Student: What surface of the target, a DUF7660 domain-containing protein from Gammaproteobacteria, does this antibody Fv cover? Here are the sequences.

Target: MERDVIRREVKSKDDFICFLTALMSDLQAHPDSWKNTDLTSFLRAMSSWVEDMGSFYLDESGNQKDITWQVFADMLSIARVYE

Starting Fv: VH: EVQLQQSGAELVKPGASVKLSCTASGFTLNNFFIHWVKQRPEQGLEWIGRINMSTLSTKYDPKFQGKATITADTSSNTAYLQLSSLTSEDTAVYYCARNYPFDYWGQGTTLTVSS VL: DIVLTQSQKFMSTSVGDRVSVTCKASQNVRNFLAWYQQKPGQSPKALIYSASTRFSGVPDRFTGSGSGTDFTLTISNVQSEDLAEYFCQQSYSFLTTFGGGTKLEIK

Predicted structure:
């Protein structure tokens, strides 16, 4: 069950702003599809996901890659449901 | 050259415990994970859990809670998988793998639980 | 749990052919999908991550595609050394799971 806002390609600042607006509207319209609906649980979910996927953001030498708009949007989308 | 070297095959009796090892070499990452994966021919690949080799924090698949304990010795870059209260269901090949995506895998350790 | 289904357990092909291995997720995993090759008697080897990105050293004939729930590993110009079992894996959830595998035989 994946809505368009959650699958949205986010490649620019303007895309990200639109994504955030759509994400807020999604919480209002579909709260039952979110596991993390308060700020604390949402931020905890982001923290857990980043820890688990930290190597995804490292290059072959172990240096931190730049975070793209898409990666940031993905973190926010995943934080809705990540444990 | 990146290498994950696992301990040798084990033959153990039901009810016993076993501790498998995985030693990482050939890279200098300070913040990497070792994952443990179980493979049985008819059940395929099952993720057991992982350990952060820098912080020693762990996460497990709930069905391995109480069965598996993952630890590490950071001075030797070695992760361990301890399996307790062994039954025939624990007979499998156990792999360690580095990070996600799992870019390097150990050679596997065959565990046989037999009475 | 997110279930990954590889509907064909066995596939048979010939050298030079094109073959496609499919993987369907029980829920949307975006592009957090990897493919692995396991030759007989060996440990898995990474082929593809992020649905379509090849690991270094993986031949161009291996192509990953798809997003969301439907994913495909395509092997073009199949070689005899491609005899292996192929697995998909999702890491959208911390509880990472694998597909059941597809064994590719070369006629």
């Amino acid at each position: 069950m994946e809505r368009d806002v959650i699958r949205r390609e986010v490649k620019s600042k303007d895309d990200f702003i639109c994504f955030l607006t759509a994400l807020m509207s999604d919480l209002q319209a579909h709260p039952d599809s979110w596991k993390n609906t308060d700020l604390t649980s949402f931020l905890r979910a982001m923290s857990s996901w980043v820890e688990d996927m930290g190597s995804f953001y490292l290059d072959e030498s172990g240096n931190q890659k730049d975070i793209t708009w898409q990666v940031f949007a993905d973190m926010l989308s995943i934080a809705r449901v990540y444990e | 050259e990146v290498q994950l070297q696992q301990s040798g095959a084990e033959l153990v009796k039901p009810g016993a415990s076993v501790k498998l090892s995985c030693t990482a070499s050939g890279f200098t990452l300070n913040n990497f994970f070792i994952h443990w994966v179980k493979q049985r021919p008819e059940q395929g690949l099952e993720w057991i859990g992982r350990i952060n080799m820098s912080t020693l924090s762990t996460k497990y698949d709930p069905k391995f809670q109480g069965k598996a304990t993952i630890t590490a010795d950071t001075s030797s870059n070695t992760a361990y998988l301890q399996l307790s209260s062994l039954t025939s269901e624990d007979t499998a090949v156990y792999y360690c793998a580095r990070n996600y995506p799992f870019d390097y895998w150990g050679q596997g350790t065959t565990l046989t639980v037999s009475s | 749990d997110i279930v990954l289904t590889q509907s064909q357990k066995f596939m048979s092909t010939s050298v030079g052919d094109r073959v496609s291995v499919t993987c369907k997720a029980s829920q949307n995993v975006r592009n957090f999908l990897a493919w692995y090759q396991q030759k007989p008697g060996q440990s898995p080897k990474a082929l593809i991550y992020s649905a379509s990105t090849r690991f270094s050293g993986v031949p161009d004939r291996f192509t990953g595609s798809g997003s969301g729930t439907d994913f495909t590993l395509t092997i073009s110009n199949v070689q005899s050394e491609d005899l292996a079992e192929y697995f998909c894996q999702q890491s959208y959830s911390f509880l990472t799971t694998f597909g059941g595998g597809t064994k590719l035989e070369i006629k």

Tutor: It covers a mostly helical face, with acidic E51 and D52 beside hydrophobic W49, M53, F56 and I78, and reaches the neighboring loops and the N-terminal stretch. Every structure and binding effect here comes from evaluating computer-built interfaces, not from measurement. Numbering runs sequentially along each chain; binder residues carry VH or VL, and the rest are the target's.

Student: What does VH S57R + VL F32P do to the starting design?

Tutor: VH S57 hydrogen-bonds to E51, and VL F32 lies against W49, F56 and I78. The variant is expected to be a weaker binder. No reliable binding arrangement emerges, so the cause is uncertain, though proline removes an aromatic ring from a hydrophobic patch and may distort the loop.

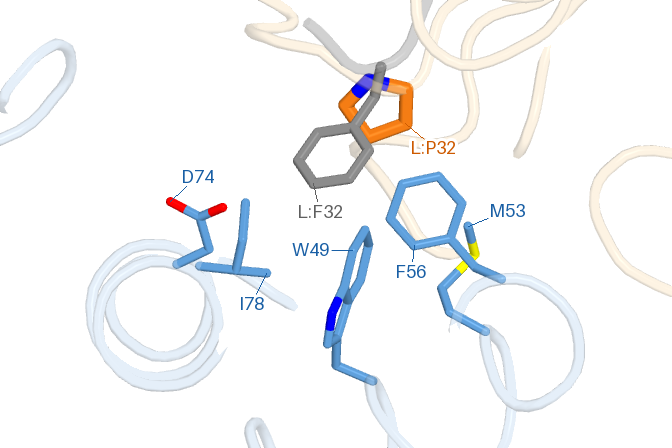
VL F32P near W49, F56 and I78, with the old side chain gray, the new one orange and target residues blue. Only one of the repeated predictions is pictured each time, with dashes for its possible hydrogen bonds; a bond that most other predictions lack is treated as absent in the text.

Student: And VH K59R + VL R30H?

Tutor: VH K59 forms a salt bridge with D52, while VL R30 hydrogen-bonds to S77 and the I6 backbone. Predicted binding is about the same, so the starting design remains the incumbent. VH R59 keeps the bridge and reaches the E83 backbone, and VL H30 bonds to S77 and R80. These polar contacts may simply be an even trade.

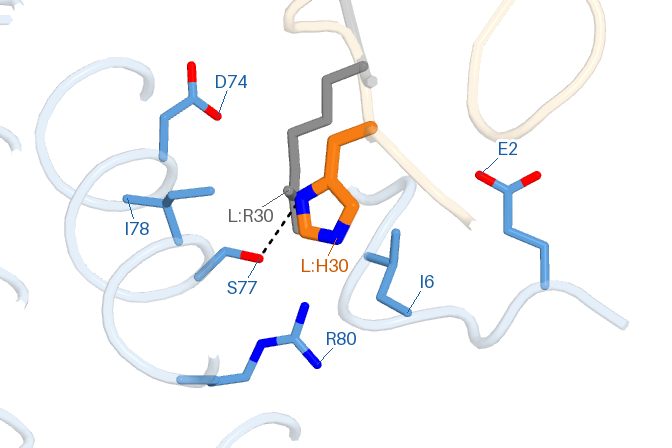
VL R30H with I6, S77 and R80.

Student: What about VH F33N + VL R30M?

Tutor: VH F33 rests against E51, and VL R30 has those bonds to I6 and S77. This variant outperforms the incumbent in silico by a wide margin and replaces it. VH N33 hydrogen-bonds to the E51 backbone, VL M30 nestles against I6 and S77, and VH F27 and T28 now engage S61. A small amide plausibly suits the acidic patch, and methionine avoids a positive charge near R80, but their contributions cannot be separated.

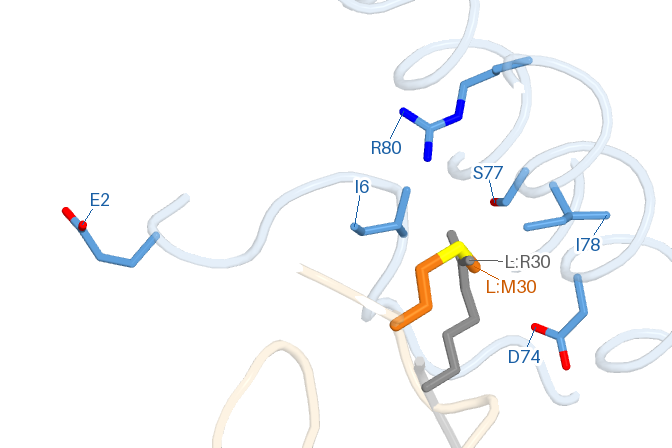
VL R30M with I6, S77 and R80.

Student: From there, how does VH N33Y + VL F94H fare?

Tutor: VH N33 has its bond to the E51 backbone, and VL F94 touches Y82 and E83. A much weaker binder is expected. VH Y33 still makes the bond, but VL H94 touches only Y82 and the S61 contacts disappear. Extra bulk beside E51 or poorer packing near Y82 could be responsible.

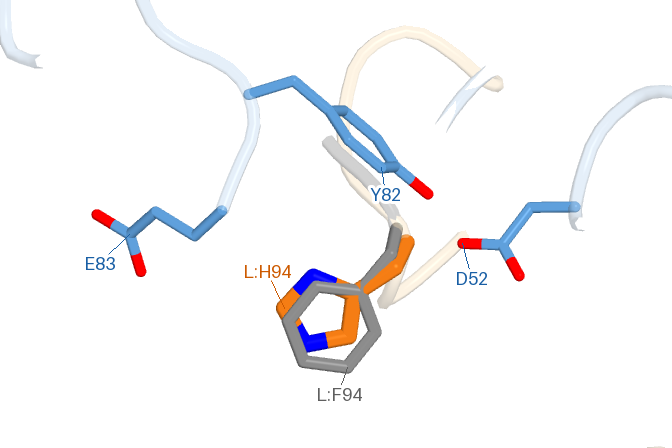
VL F94H with D52, Y82 and E83.

Student: What happens with VH D103N + VL F32K?

Tutor: VH D103 only grazes S55, whereas VL F32 contacts W49, F56, D74 and I78. The pair underperforms in silico. VH N103 has no lasting contact; VL K32 gains a salt bridge to D74 and keeps W49 and I78, but loses F56. The bridge probably does not repay burying a charge where a ring fits.

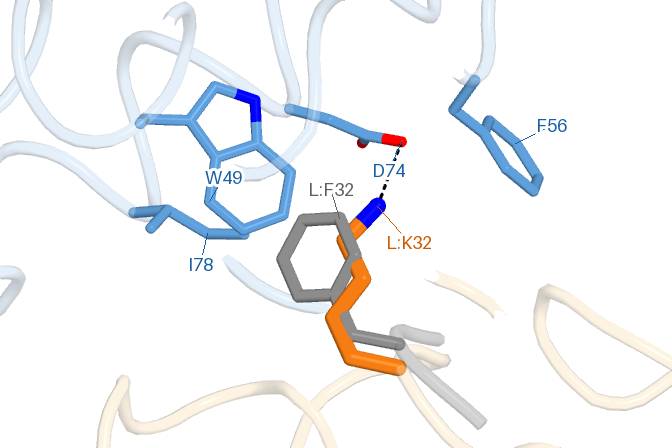
VL F32K with W49, F56, D74 and I78.

Student: And VH N31R + VL Y92D?

Tutor: VH N31 brushes L58, and VL Y92 sits against I78 and V81. This is expected to be a weaker binder. VH R31 finds a hydrogen bond to the G62 backbone, but VL D92 hardly reaches its neighbors. A short, charged side chain seems a poor cover for two aliphatic residues.

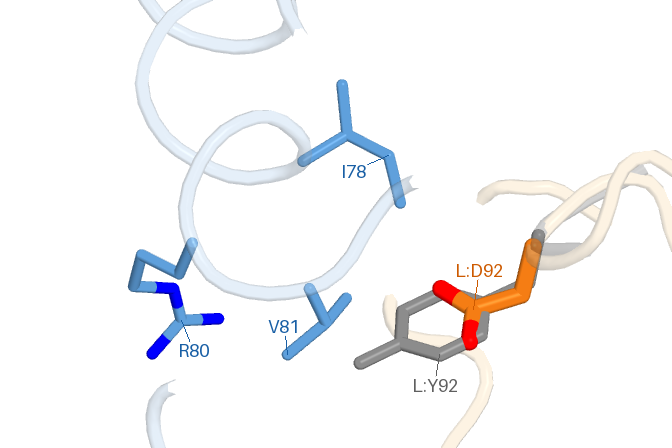
VL Y92D with I78, R80 and V81.

Student: What of VL Y92H + VL S93W?

Tutor: VL Y92 covers I78 and V81, while VL S93 skims Y82. In silico, the variant underperforms. VL H92 keeps both partners and VL W93 adds contact with V81, though the S61 contacts go. The local contacts do not explain the drop; histidine may be too polar, or tryptophan too bulky.

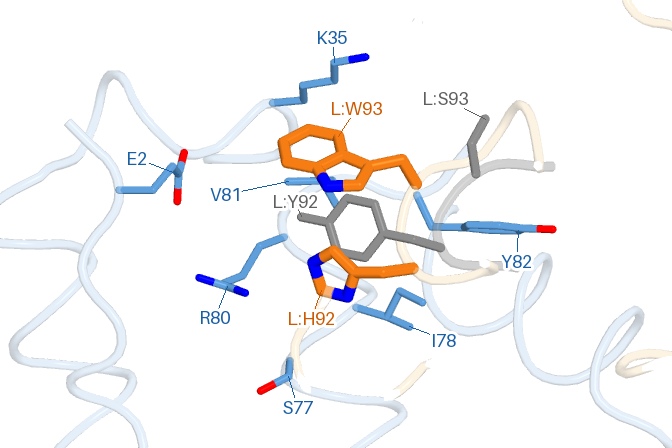
VL Y92H + VL S93W with I78, V81 and Y82.

Student: How about VH Y104L + VL S91E?

Tutor: VH Y104 leans on E60 and VL S91 on M53. Predicted binding is essentially unchanged, and the incumbent stays. VH L104 leaves the target, VL E91 only grazes M53, and the S61 contacts vanish, while VH F32 picks up L58 and G62. The lost contacts appear dispensable or replaceable.

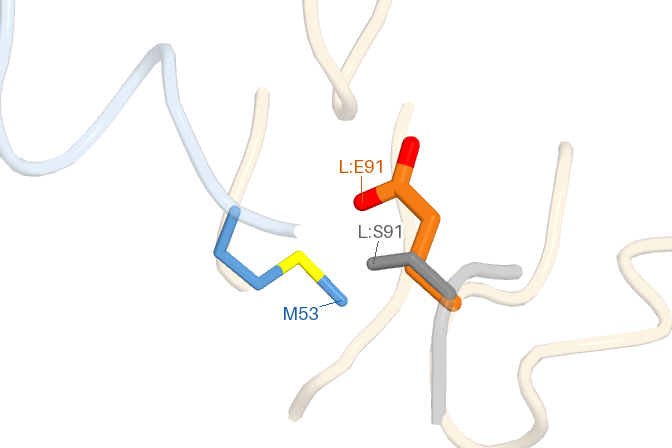
VL S91E beside M53.

Student: And VL Y92H + VL F94E?

Tutor: The old rings are VL Y92, on I78 and V81, and VL F94, on Y82 and E83. Expect a weaker binder. Both replacements keep those partners, but VL E94 brings a negative charge close to D52. Repulsion is a likely cost, although the histidine, shared with an earlier weaker variant, may contribute.

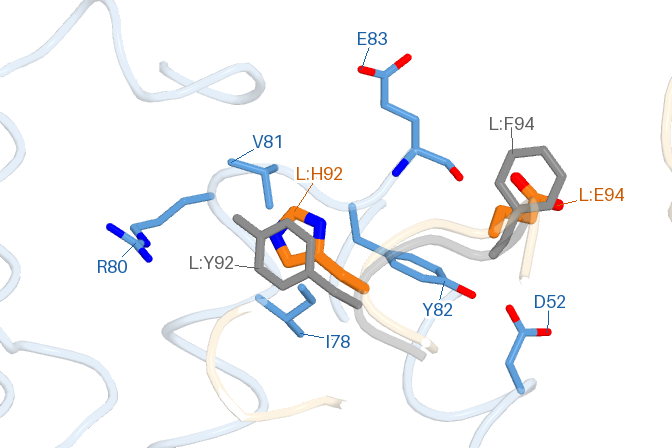
VL Y92H + VL F94E with D52, I78, V81 and Y82.

Student: What does VH F27R + VH N99F do?

Tutor: VH F27 touches S61, and VH N99 touches G54. The variant underperforms the incumbent in silico. VH R27 still meets S61, but neighboring VH T28 loses its hydrogen bonds there, and VH F99 scarcely reaches S55. The added ring apparently finds no hydrophobic partner to offset the disturbance.

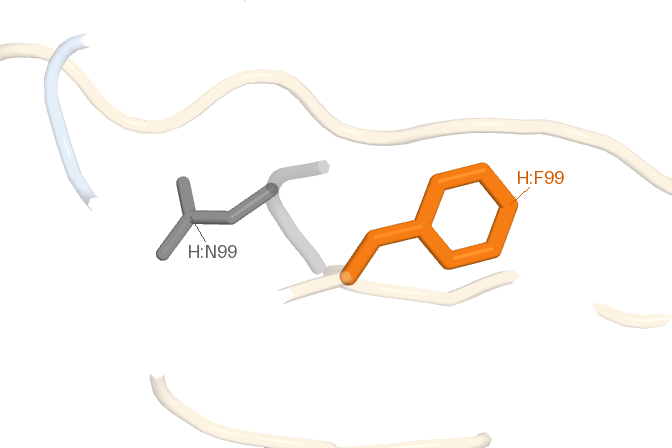
VH N99F, with the old binder laid onto the new pose and no target residue close enough to draw.

Student: What about VH S57R + VH P101Y?

Tutor: VH S57 hydrogen-bonds to E51; VH P101 touches F56 and bonds to S55 through the backbone. This variant is expected to be a stronger binder and becomes the incumbent. The Fv shifts: VH R57 forms a salt bridge with E51, VH Y101 lies against M53 and F56, and VH N33 also bonds to the D52 backbone, while the S61 contacts go. Charge pairing and aromatic packing could both help. Since VH S57R is tolerated here, VL F32P is the likelier cause of the first variant's setback.

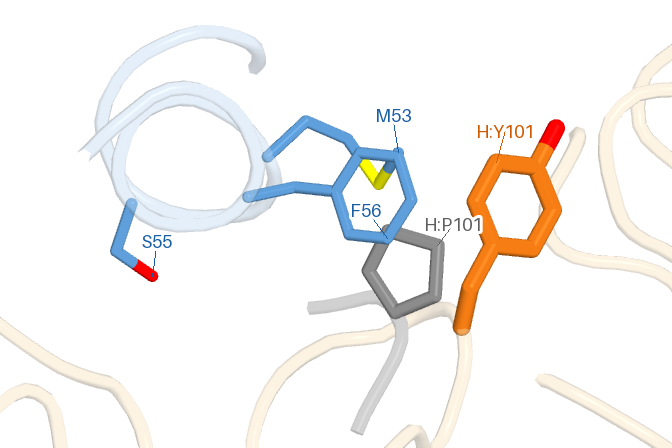
VH P101Y with M53, S55 and F56.

Student: On that design, what does VH F32V + VL F32E do?

Tutor: VH F32 rests on S55, and VL F32 on W49, D74 and I78. The variant underperforms badly in silico. VH V32 hardly reaches S55, VL E32 makes no persistent contact, and the salt bridge from VH R98 to E60 is lost. Valine is probably too short, and glutamate ill suited to a hydrophobic patch bordered by D74.

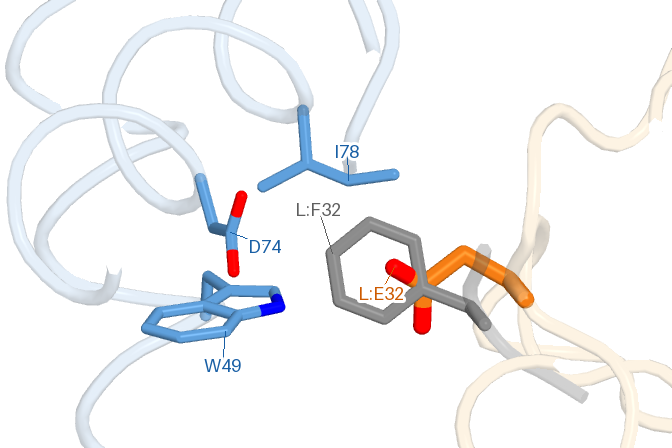
VL F32E with W49, D74 and I78.

Student: And VH Y100K + VL M30Y?

Tutor: VH Y100 contacts D52 and M53, while VL M30 touches S77. The expected result is a far weaker binder. VH K100 keeps M53 and hydrogen-bonds to Y82, and VL Y30 trades S77 for I6. The Fv moves, breaking the bond from VH N33 to the D52 backbone. Either change might unseat it, one by removing a central ring, the other by adding bulk at the edge.

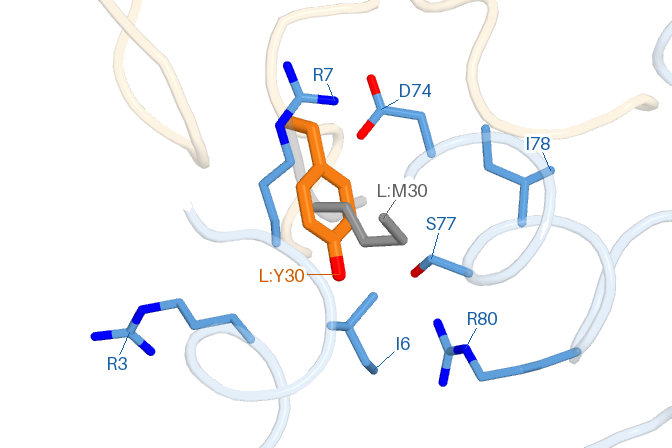
VL M30Y with I6, S77 and R80.

Student: How does VH F32I + VH R50E fare?

Tutor: VH F32 lies against S55, and VH R50 forms a salt bridge with D52. In silico, it underperforms by a large margin. VH I32 has no stable contact, and VH E50 puts like charges together at D52. Turning attraction into repulsion is a natural explanation, though losing the ring may matter too.

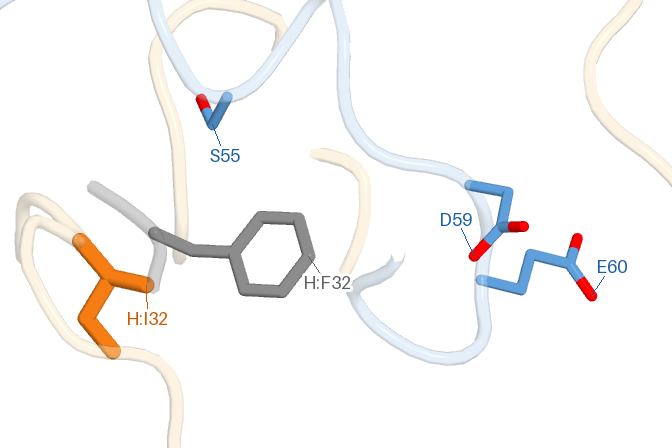
VH F32I with S55, D59 and E60.

Student: What of VH N99E + VH Y101R?

Tutor: VH N99 hydrogen-bonds to S55 and touches F56; VH Y101 covers M53 and F56. This variant is expected to be a weaker binder. The Fv shifts, VH E99 only skims D52, G54 and S55, and VH R101 bonds to S55 instead. Neither now packs against F56, which suggests charged residues serve this hydrophobic spot poorly.

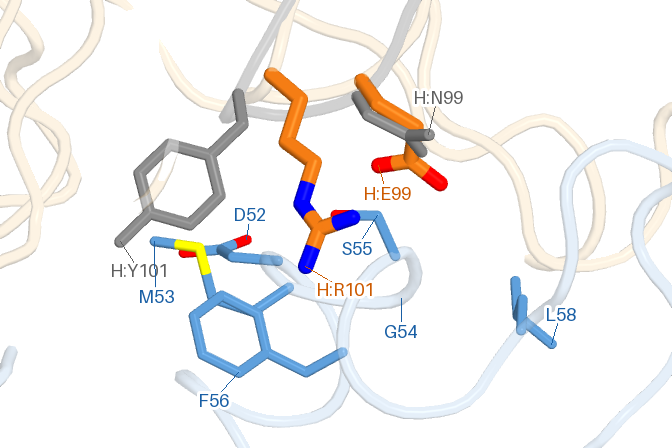
VH N99E + VH Y101R with D52, M53, S55 and F56.

Student: And VL S91A + VL Y92L?

Tutor: VL S91 brushes I78, and VL Y92 rests on I78 and V81. The pair outperforms the incumbent in silico and takes its place. Both positions keep the same partners, and VH Y100 loses its contact with D52, so the contacts do not explain the gain. Perhaps the more aliphatic pair better matches this aliphatic surface.

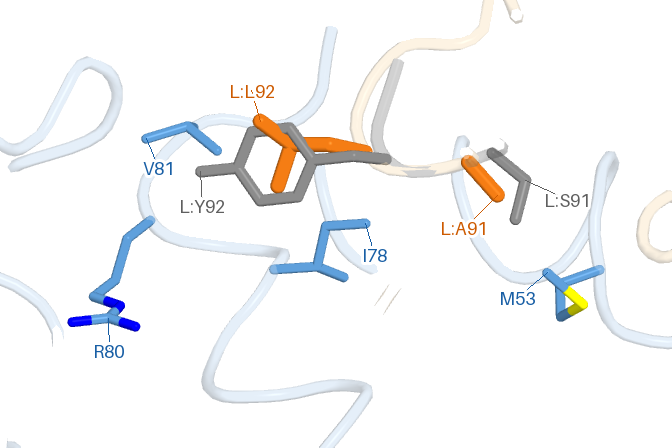
VL S91A + VL Y92L with M53, I78 and V81.

Student: What happens with VH Y101I + VL L92I?

Tutor: VH Y101 lies against M53 and F56, and VL L92 against I78 and V81. The variant is expected to be a much weaker binder. VL I92 keeps its partners, but VH I101 merely grazes S55, and VH F32 loses S55 and L58. The missing tyrosine ring is the likelier cause, though neither change is isolated.

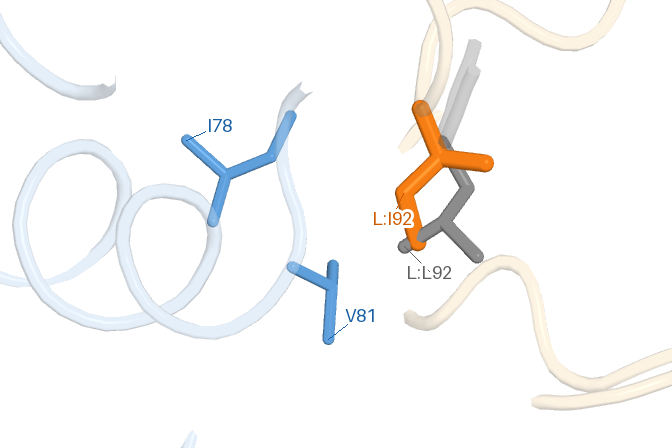
VL L92I with I78 and V81.

Student: Which design comes out best overall?

Tutor: The one carrying VH F33N + VH S57R + VH P101Y + VL R30M + VL S91A + VL Y92L. It is expected to be a far stronger binder than the start, and its interface is predicted with confidence.

Final Fv: VH: EVQLQQSGAELVKPGASVKLSCTASGFTLNNFNIHWVKQRPEQGLEWIGRINMSTLRTKYDPKFQGKATITADTSSNTAYLQLSSLTSEDTAVYYCARNYYFDYWGQGTTLTVSS VL: DIVLTQSQKFMSTSVGDRVSVTCKASQNVMNFLAWYQQKPGQSPKALIYSASTRFSGVPDRFTGSGSGTDFTLTISNVQSEDLAEYFCQQALSFLTTFGGGTKLEIK

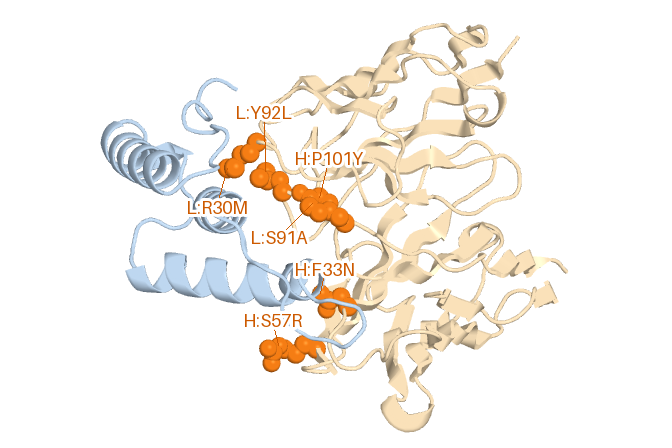
The final complex, with the target pale blue, the binder pale orange and side chains that differ from the start as orange spheres.

Student: So what does this target want from a binder?

Tutor: The predictions favor positive charge facing its acids: VH R57 at E51, VH R50 and K59 at D52, and VH R98 at E60. The small amide of VH N33 bonds to the backbone alongside, and VH N99 bonds to S55.

They also favor aromatic rings over the hydrophobic center, with VH Y100 on M53, VH Y101 on M53 and F56, and VL F32 on I78, plus VH F32 against S55 and L58. Nonpolar side chains suit the flank: VL L92 on I78 and V81, backed by VL A91, and VL M30 at S77.

They disfavor acids near D52, charged or short replacements for those rings, and proline at VL position 32. A new salt bridge or hydrogen bond seems not to compensate for lost packing. Because the changes come in pairs, each single-position preference remains an inference.